# Side-chain substitutions in a nanobody against an acyl-CoA thioesterase

The surface that this nanobody covered on its target, an acyl-CoA thioesterase from Alphaproteobacteria, consisted mostly of loops, with a few helix and strand residues among them. It mixed prolines, methionines and aromatic rings with charged side chains.

Target sequence: MSLPKILAAAEAGGDSLTASIPDTWMQGRTAYGGLTAALALEAAMRSQPDLPPLRSAQIAFVGPLAGEVTVKTELLRRGRTAAFIEAQVFTDGKLGLKALFVFMVGLESSIDYAASARPEVPNYADAAPAMANPDPKFFTGNLEYRHALPLEERHTPDFMRWVRLNERDGLDPMVELMAIGDALPPAAMALFERPGPISSMTWQINLLAAAPATTDGWWLSRSTADLARHGSSSQLMQHWNADREPVMSGIQSVAIFV

Starting nanobody: QLQLVESGGGLVQPGGSLRLSCEASGFTFSDSSMAWYRQAPGKQRELVAMIVSRGVTNYADSVKGRFTISRDNAKNTVYLQMNSLRPEDTAIYYCAKIVFYDSILFTLYWGKGTPVTVSS

The predicted pose of the binder on its target:
């Protein structure tokens, strides 16, 4: 069941949203963090009329989420230029995710600046498909990946791929970006000598475009670990559209158990 | 000590067939995922086929329908059956032990390679 179908089947109730997460969206014992963040954002967006564009999100991955989930929202503040909405996602009454979303109007400004390092990689149409993980109960079956770098290398904690959802019709662009924004694994996995558990703990997200758009669903994603030691990793995350315009940036704190 | 030893390469005419073998030692083969890569002169090494420990396979689009990867856990051996060979299949073929970390495929160990030449 695709993300658009999950959202279409979800039941809204004022300040809540109830959804069912298929096991095809799992990442080990919990649902994929991009999906649960996207559900939280969708609930926040449904809870209030006429919100300005999403500007930022702060997400804590508190515990596992699976199966039937309930998203509860709370409007913390809504002024002329910005709205602050909290969302919490529960499985069986237990909190699994807490998010703060900030929506903000565009304002007139005397400043207009972008640092504009555009990645020099093949376009998605020319990029080689990344061979899929064959596990049918792994979330990556809902995504298509192509290599932006020739191959991911061991001991180089820097991953870059073109990524899209297999099915994306009717998604709000911010919800789509949230869903793909966590699609690369923690780059510290390049440092593992053998497989081991990992868990994202927190995710700070900044939107760099008020109306992000791309071609044929393709987004360019990069994850770089700048520290991995003592059971933790700090990871920078960057996303561009098909024209290599920046659309989203973020940082994750990641627990590593190797 | 871990070893991967390829054999079965050689010279073959277009349209012909070859069967590559890779004998593994020094690790628990039945629990491991295996792959074949190839590298043509002047080009980057590319993934051709993979087989996970449970027997599920994947192939590069360029070889799908012509190549078949298989494994024999009793002999610690992975095979690549190559049919309908074309000149562009000319390369050194490498056996590899691989692992998936999430969506990322890493090669843990490489064999030394076996050359395959397809020409008239």
């Amino acid at each position: 069941m695709s993300l658009p179908k999950i959202l279409a089947a979800a039941e809204a109730g004022g300040d809540s949203l109830t959804a069912s997460i298929p096991d095809t969206w799992m990442q080990g014992r919990t649902a994929y963090g991009g999906l649960t963040a996207a559900l939280a954002l969708e609930a926040a967006m449904r809870s209030q009329p006429d919100l300005p564009p999403l500007r930022s999100a702060q997400i804590a991955f508190v515990g596992p989420l699976a199966g039937e989930v309930t998203v509860k929202t709370e409007l913390l503040r809504r002024g002329r230029t910005a709205a602050f909405i909290e969302a919490q996602v529960f499985t069986d009454g237990k909190l699994g995710l807490k998010a703060l979303f900030v929506f903000m109007v565009g304002l007139e400004s005397s400043i207009d600046y972008a640092a504009s390092a555009r990645p020099e990689v093949p376009n998605y149409a020319d990029a080689a498909p990344a061979m899929a993980n064959p596990d049918p109960k792994f979330f990556t079956g809902n995504l298509e990946y192509r290599h932006a770098l020739p191959l991911e290398e061991r001991h180089t904690p820097d991953f870059m791929r073109w990524v899209r959802l297999n099915e994306r019709d009717g998604l709000d662009p911010m919800v789509e970006l949230m869903a793909i924004g966590d699609a690369l694994p923690p780059a510290a996995m390049a440092l593992f000598e053998r497989p081991g558990p990992i868990s994202s703990m927190t995710w700070q997200i900044n939107l760099l475009a008020a109306a992000p758009a791309t071609t044929d669903g393709w987004w360019l994603s990069r994850s770089t670990a700048d520290l991995a030691r003592h059971g933790s990793s700090s990871q920078l995350m960057q996303h561009w559209n098909a024209d290599r315009e920046p659309v989203m940036s973020g940082i994750q704190s990641v627990a590593i158990f190797v | 000590q871990l070893q991967l030893v390829e054999s079965g390469g050689g010279l073959v005419q277009p349209g012909g067939s070859l069967r590559l073998s890779c004998e593994a030692s020094g690790f628990t083969f039945s629990d491991s995922s295996m792959a074949w890569y190839r590298q043509a002169p002047g080009k980057q090494r590319e993934l051709v086929a993979m087989i996970v420990s449970r027997g599920v396979t994947n192939y590069a689009d360029s070889v799908k329908g012509r190549f078949t990867i298989s494994r024999d856990n009793a002999k610690n051996t992975v095979y690549l059956q190559m049919n309908s060979l074309r000149p562009e299949d000319t390369a050194i073929y490498y056996c590899a032990k691989i692992v998936f970390y999430d969506s990322i495929l890493f090669t843990l160990y490489w064999g030394k390679g076996t050359p395959v030449t397809v020409s008239s």

All structures and outcomes here came from computation, not experiment. Residues are numbered sequentially along each chain, without an antibody numbering scheme. Each step made substitutions in the working design, meaning the best nanobody so far, within its binding loops CDR2 and CDR3.

Step 1. F100W: predicted binding deteriorated sharply versus the starting design. In CDR3, F100 had rested against the target loop from M131 to P134, but the tryptophan variant could not be placed reliably. The larger ring may not have fitted this arrangement of the loops.

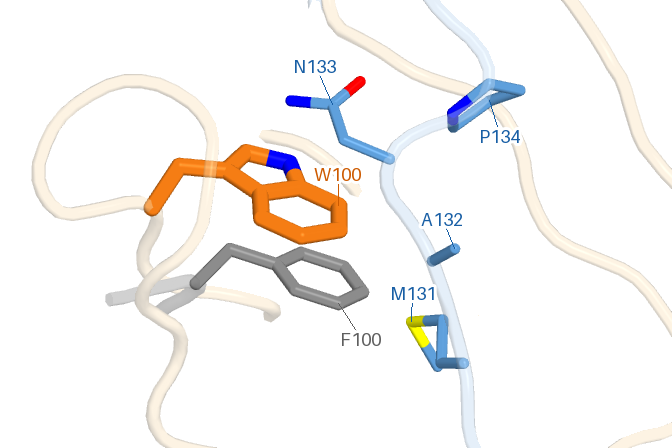
F100W beside target M131, A132, N133 and P134, with the old side chain gray, the new one orange and target residues blue. Throughout, dashed lines are the polar contacts of just the one model drawn; only those that persist from model to model count as bonds in the text.

Step 2. In silico, the affinity of the F100W, F106Q variant declined steeply. Binder F106 had lain among target residues including F159, M189 and A190, nonpolar company for a glutamine. No dependable complex emerged, but F100W alone had done the same, leaving the effect of F106Q unclear.

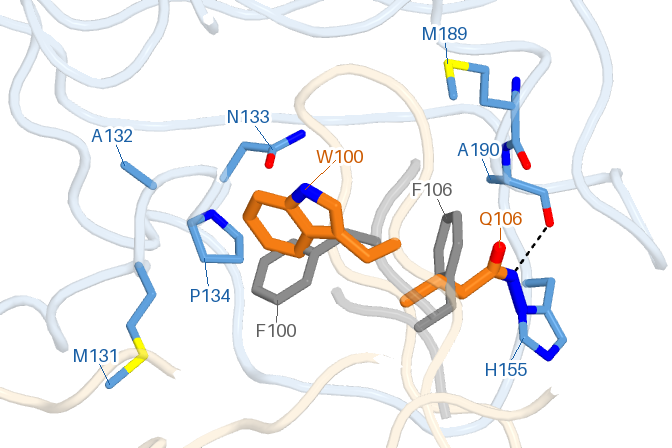
F106Q and F100W with target M131 to P134, M189 and A190.

Step 3. The complex bearing N58D and F100Y was likely much looser than the starting one. N58, in CDR2, had shared target M131 with binder F100, and the variant had no convincing placement. A new charge or hydroxyl may have suited that methionine poorly.

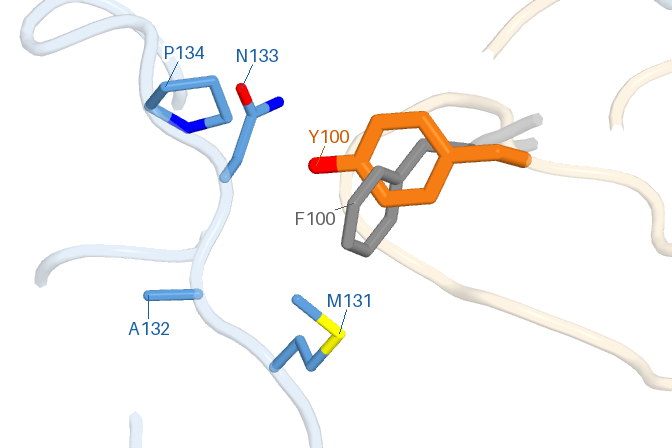
F100Y beside target M131 to P134.

Step 4. D102W: predicted binding improved. In CDR3, D102 had hydrogen-bonded to target Q27 and, through its backbone, to N133. Tryptophan gave up those bonds but added target F139, T140 and L184 to existing contacts with F138, P185 and M189. The nanobody shifted, its R54 forming a salt bridge with target D135 and its S103 pairing backbones with target N133. Either the broader packing or the repositioning could have helped. This became the working design.

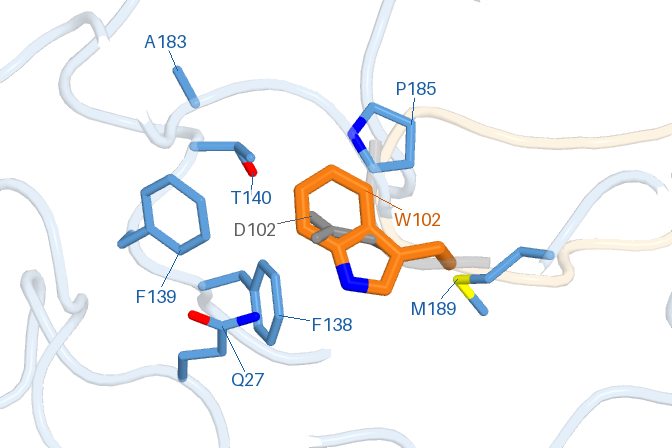
D102W among target Q27, F138, F139, T140, P185 and M189.

Step 5. With Y101L and W102G, computed affinity declined relative to the working design. Binder Y101 had covered target F192 to P195, while W102 had reached target F138 and P185. Removing both rings left no trustworthy pose, perhaps through lost packing and the flexibility of glycine.

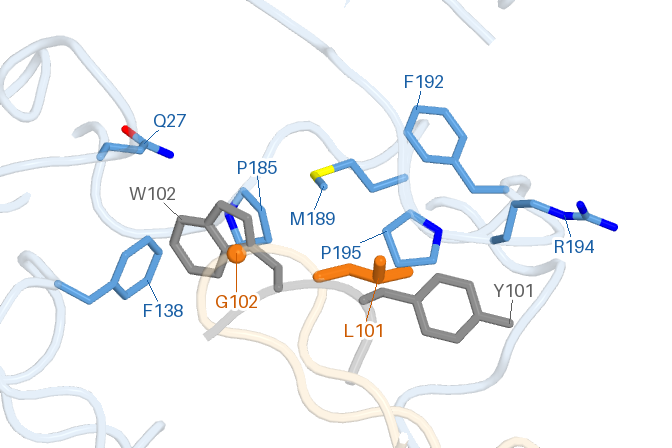
W102G and Y101L with target F138, P185, M189, F192, R194 and P195.

Step 6. S103R with I104Y likely made the complex far looser. Binder S103 had hydrogen-bonded to target T140, and I104 had nestled against target A132, Y145 and P185. The variant found no settled position, suggesting too little room for one or both larger side chains.

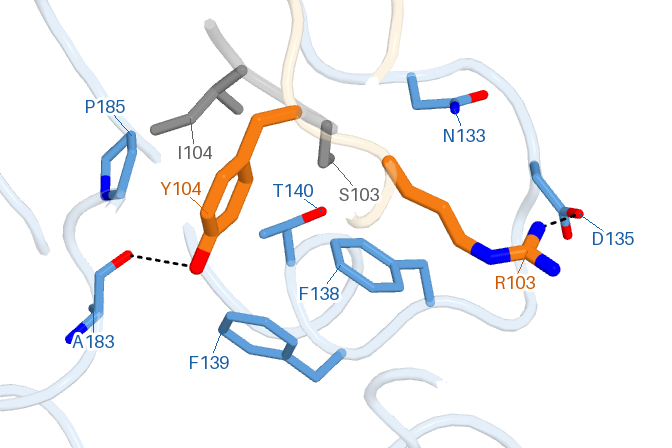
I104Y and S103R near target N133, F138, T140 and P185.

Step 7. F100W with T107R: modelled binding improved greatly. Binder F100 had by now touched only target N133, and tryptophan reached A132 as well. T107 had grazed target R154, whereas arginine lay against it despite their shared charge, as flat guanidinium groups can. The backbone of binder I104 also gained a hydrogen bond to target R161. Neither substitution could take sole credit, but the contrast with step 1 suggested that W100 depended on its surroundings. Both were carried forward.

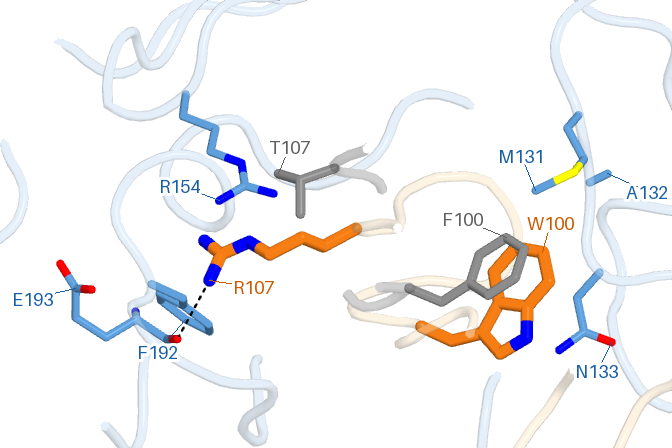
F100W and T107R with target A132, N133, R154, F192 and E193.

Step 8. In silico, the S103D variant's affinity declined. Aspartate kept serine's hydrogen bonds to target N133 and T140, so the contacts offered no clear explanation. One possibility was the cost of stripping water from a charge beside target F138.

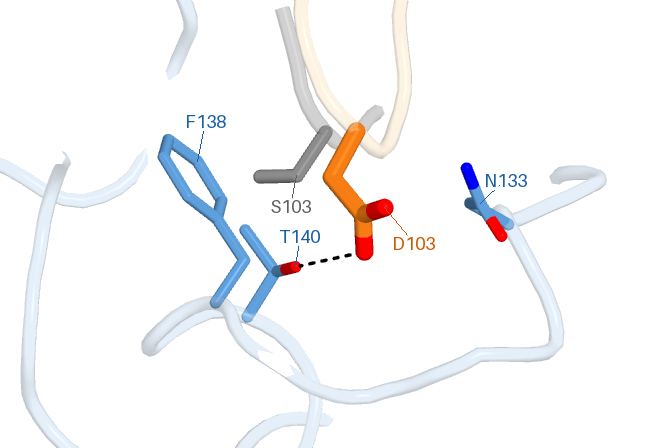
S103D beside target N133, F138 and T140.

Step 9. The complex bearing L108Y was likely much looser than with the working design. Binder L108, late in CDR3, had no lasting target contact at this stage, yet tyrosine left the pose uncertain. The contacts did not explain this.

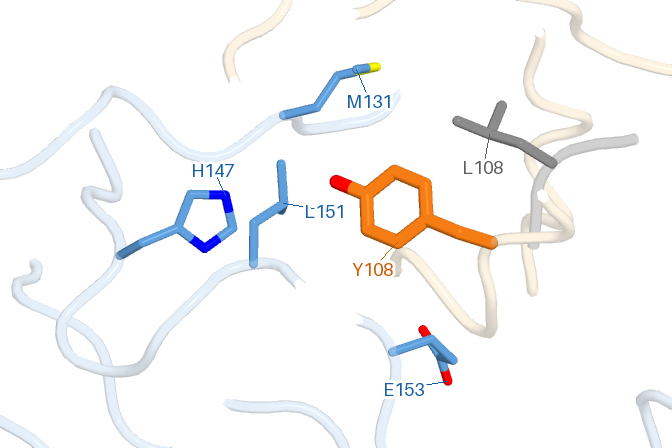
L108Y with target M131, H147, L151 and E153.

Step 10. I104E with L108I: predicted binding deteriorated sharply. Glutamate formed salt bridges with target R154 and R161 but lost isoleucine's packing against A132, T140 and Y145. The nanobody moved, and its Y101 lost contact with target F192, while position 108 stayed disengaged. The salt bridges apparently did not repay these losses, although L108I may have contributed.

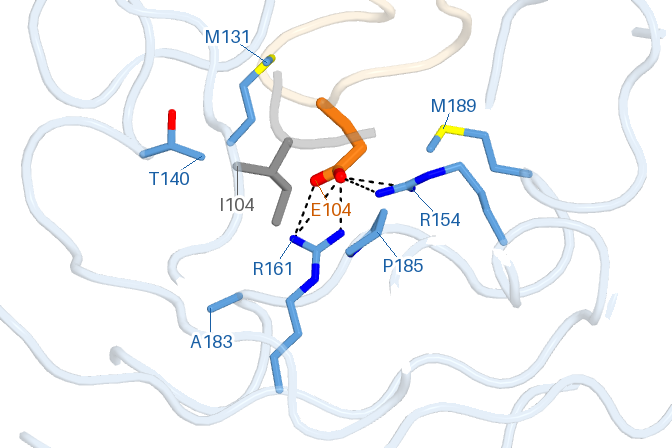
I104E among target T140, R154, R161, P185 and M189.

Step 11. Computed affinity fell with M50F and W100F. Both positions kept their partners, target M131 and P134 for CDR2 residue 50 and target A132 and N133 for residue 100. However, binder V56 lost target D135 and binder N58 lost target P134, hinting that CDR2 sat less snugly.

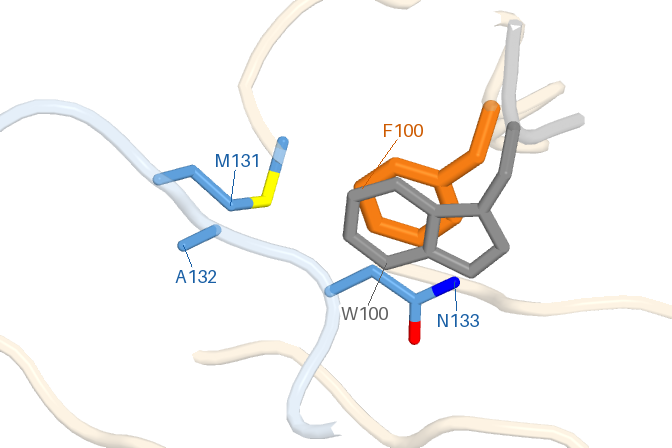
W100F beside target M131, A132 and N133.

Step 12. F106Q alone likely gave a far looser complex. In the working design, binder F106 leaned on target M131, whereas glutamine found no steady partner. This suggested that the nonpolar contact between ring and methionine mattered.

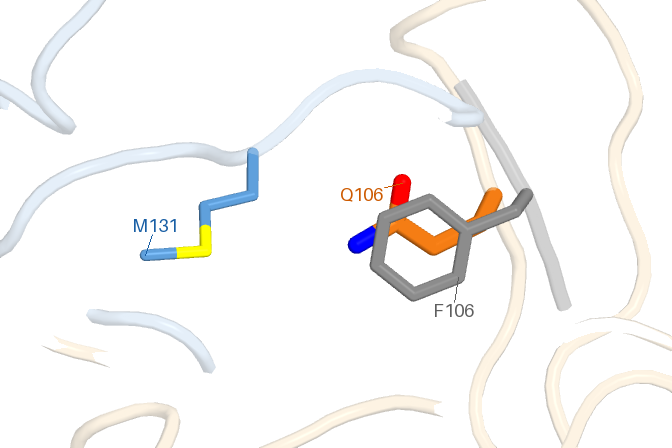
F106Q beside target M131.

Step 13. W100Y with L105H: modelled binding deteriorated greatly. Binder W100 had met target A132 and N133, and L105 had occupied a hydrophobic patch formed by target F159, P185 and M189. No reliable pose remained. Polar histidine plausibly suited that patch poorly, though its effect was not isolated.

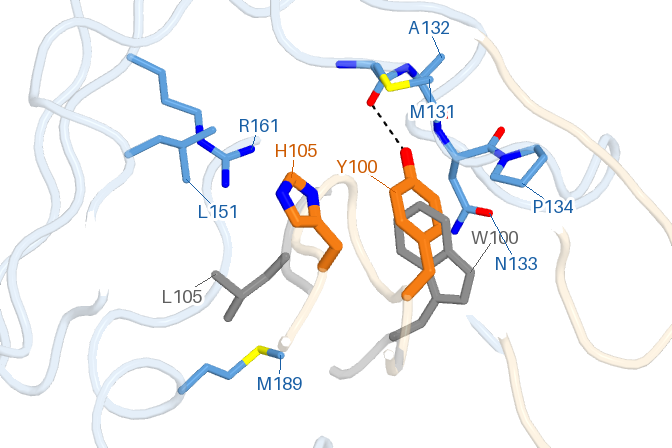
W100Y and L105H with target M131 to P134, R161 and M189.

Step 14. In silico, affinity dropped steeply with L105G and R107S. These removed the leucine from that same patch and the arginine from beside target R154. The nanobody could no longer be placed with confidence, possibly because CDR3 had lost two supports at once.

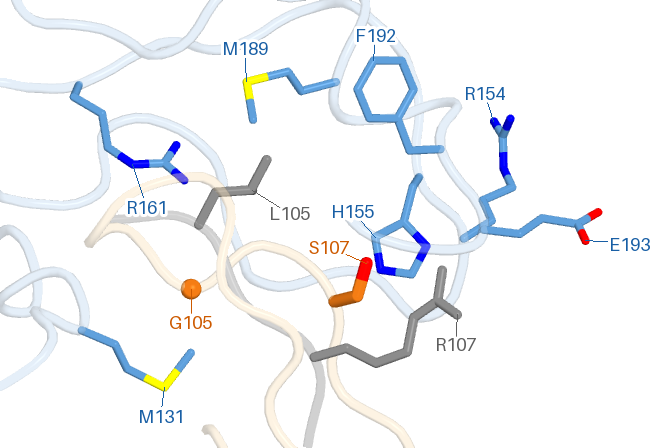
L105G and R107S near target R154, R161, M189, F192 and E193.

Step 15. The complex bearing N58V and W100L was likely much looser. Binder N58 had touched target P134, next to where W100 met target A132 and N133. The variant's position was unresolved, and the branched replacements may have matched this loop less well than the flat amide and ring.

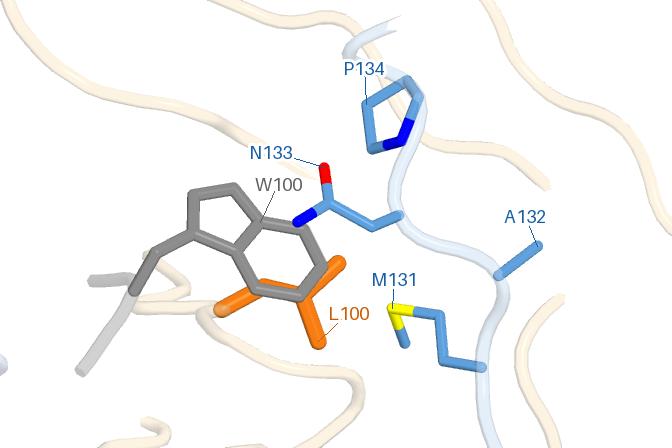
W100L beside target M131 to P134.

Step 16. V56Y with W102D: predicted binding improved. In CDR2, tyrosine kept valine's partners, target P134, D135 and P136. Aspartate retained target P185 and M189 but lost tryptophan's contacts with Q27 and P186. Aromatic rings often stack well on prolines, and step 4 had favored tryptophan at 102, so Y56 was a plausible but unproven source of the gain. Both substitutions entered the working design.

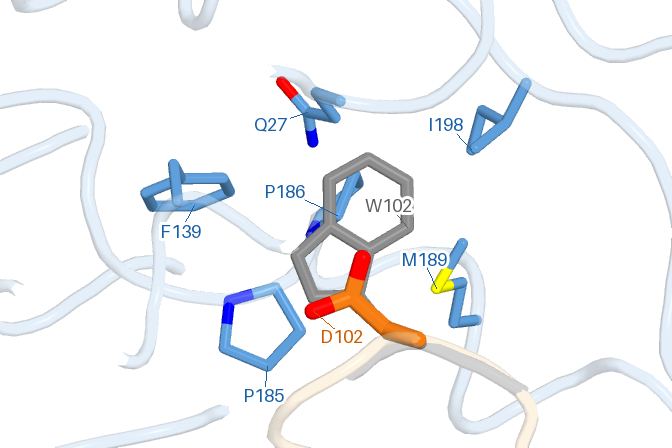
W102D among target Q27, F139, P185, P186 and M189.

Step 17. With S103D in this background, computed affinity declined. Backbone pairing with target N133 survived, but the hydrogen bond to target T140 disappeared, as did binder I104's contact with that threonine. Together with step 8, this suggested that the site preferred a small neutral side chain to a carboxylate.

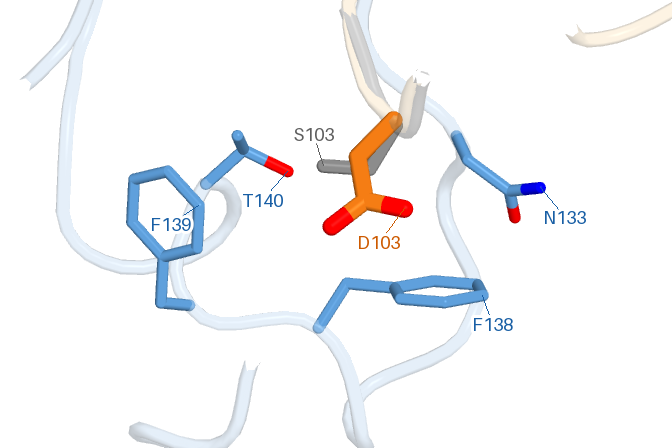
S103D beside target N133, F138, F139 and T140.

The best design overall came from step 16 and was predicted to bind far better than the start. It carried V56Y, F100W and T107R, with position 102 back at aspartate.

Final nanobody: QLQLVESGGGLVQPGGSLRLSCEASGFTFSDSSMAWYRQAPGKQRELVAMIVSRGYTNYADSVKGRFTISRDNAKNTVYLQMNSLRPEDTAIYYCAKIVWYDSILFRLYWGKGTPVTVSS

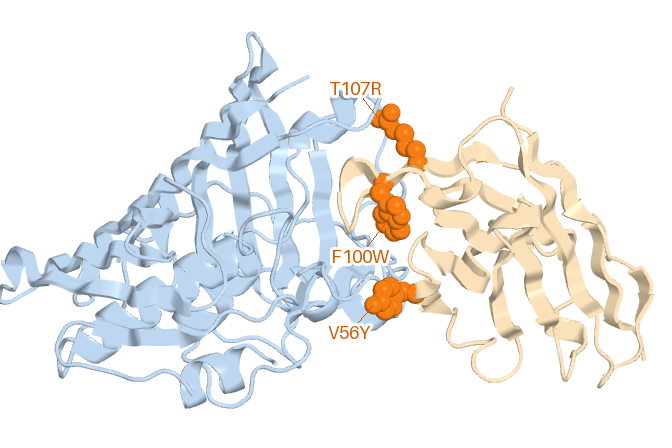
The whole final complex, with the target pale blue, the binder pale orange and side chains that differ from the start as orange spheres.

The predictions favored a binder whose CDR3 carried most of the interface with aromatic and nonpolar side chains. Binder Y101 lay along target F192 to P195, I104 against target Y145 and P185, L105 against target F159 and M189, and F106 on target M131. Among them, small neutral S103 supplied hydrogen bonds. W100 was favored in combination with R107, which in the final model also hydrogen-bonded to the target backbone at A190 and F192. Position 102 accepted tryptophan or aspartate, depending on context. In CDR2, the favored arrangement set Y56 against target P134 and P136 and paired R54 with target D135.

The predictions argued against aspartate at binder position 103, glutamine at 106 and tyrosine at 108. Less directly, because the substitutions came in pairs, they also discouraged charge or extra bulk at 103 and 104, and glycine at 102 or 105.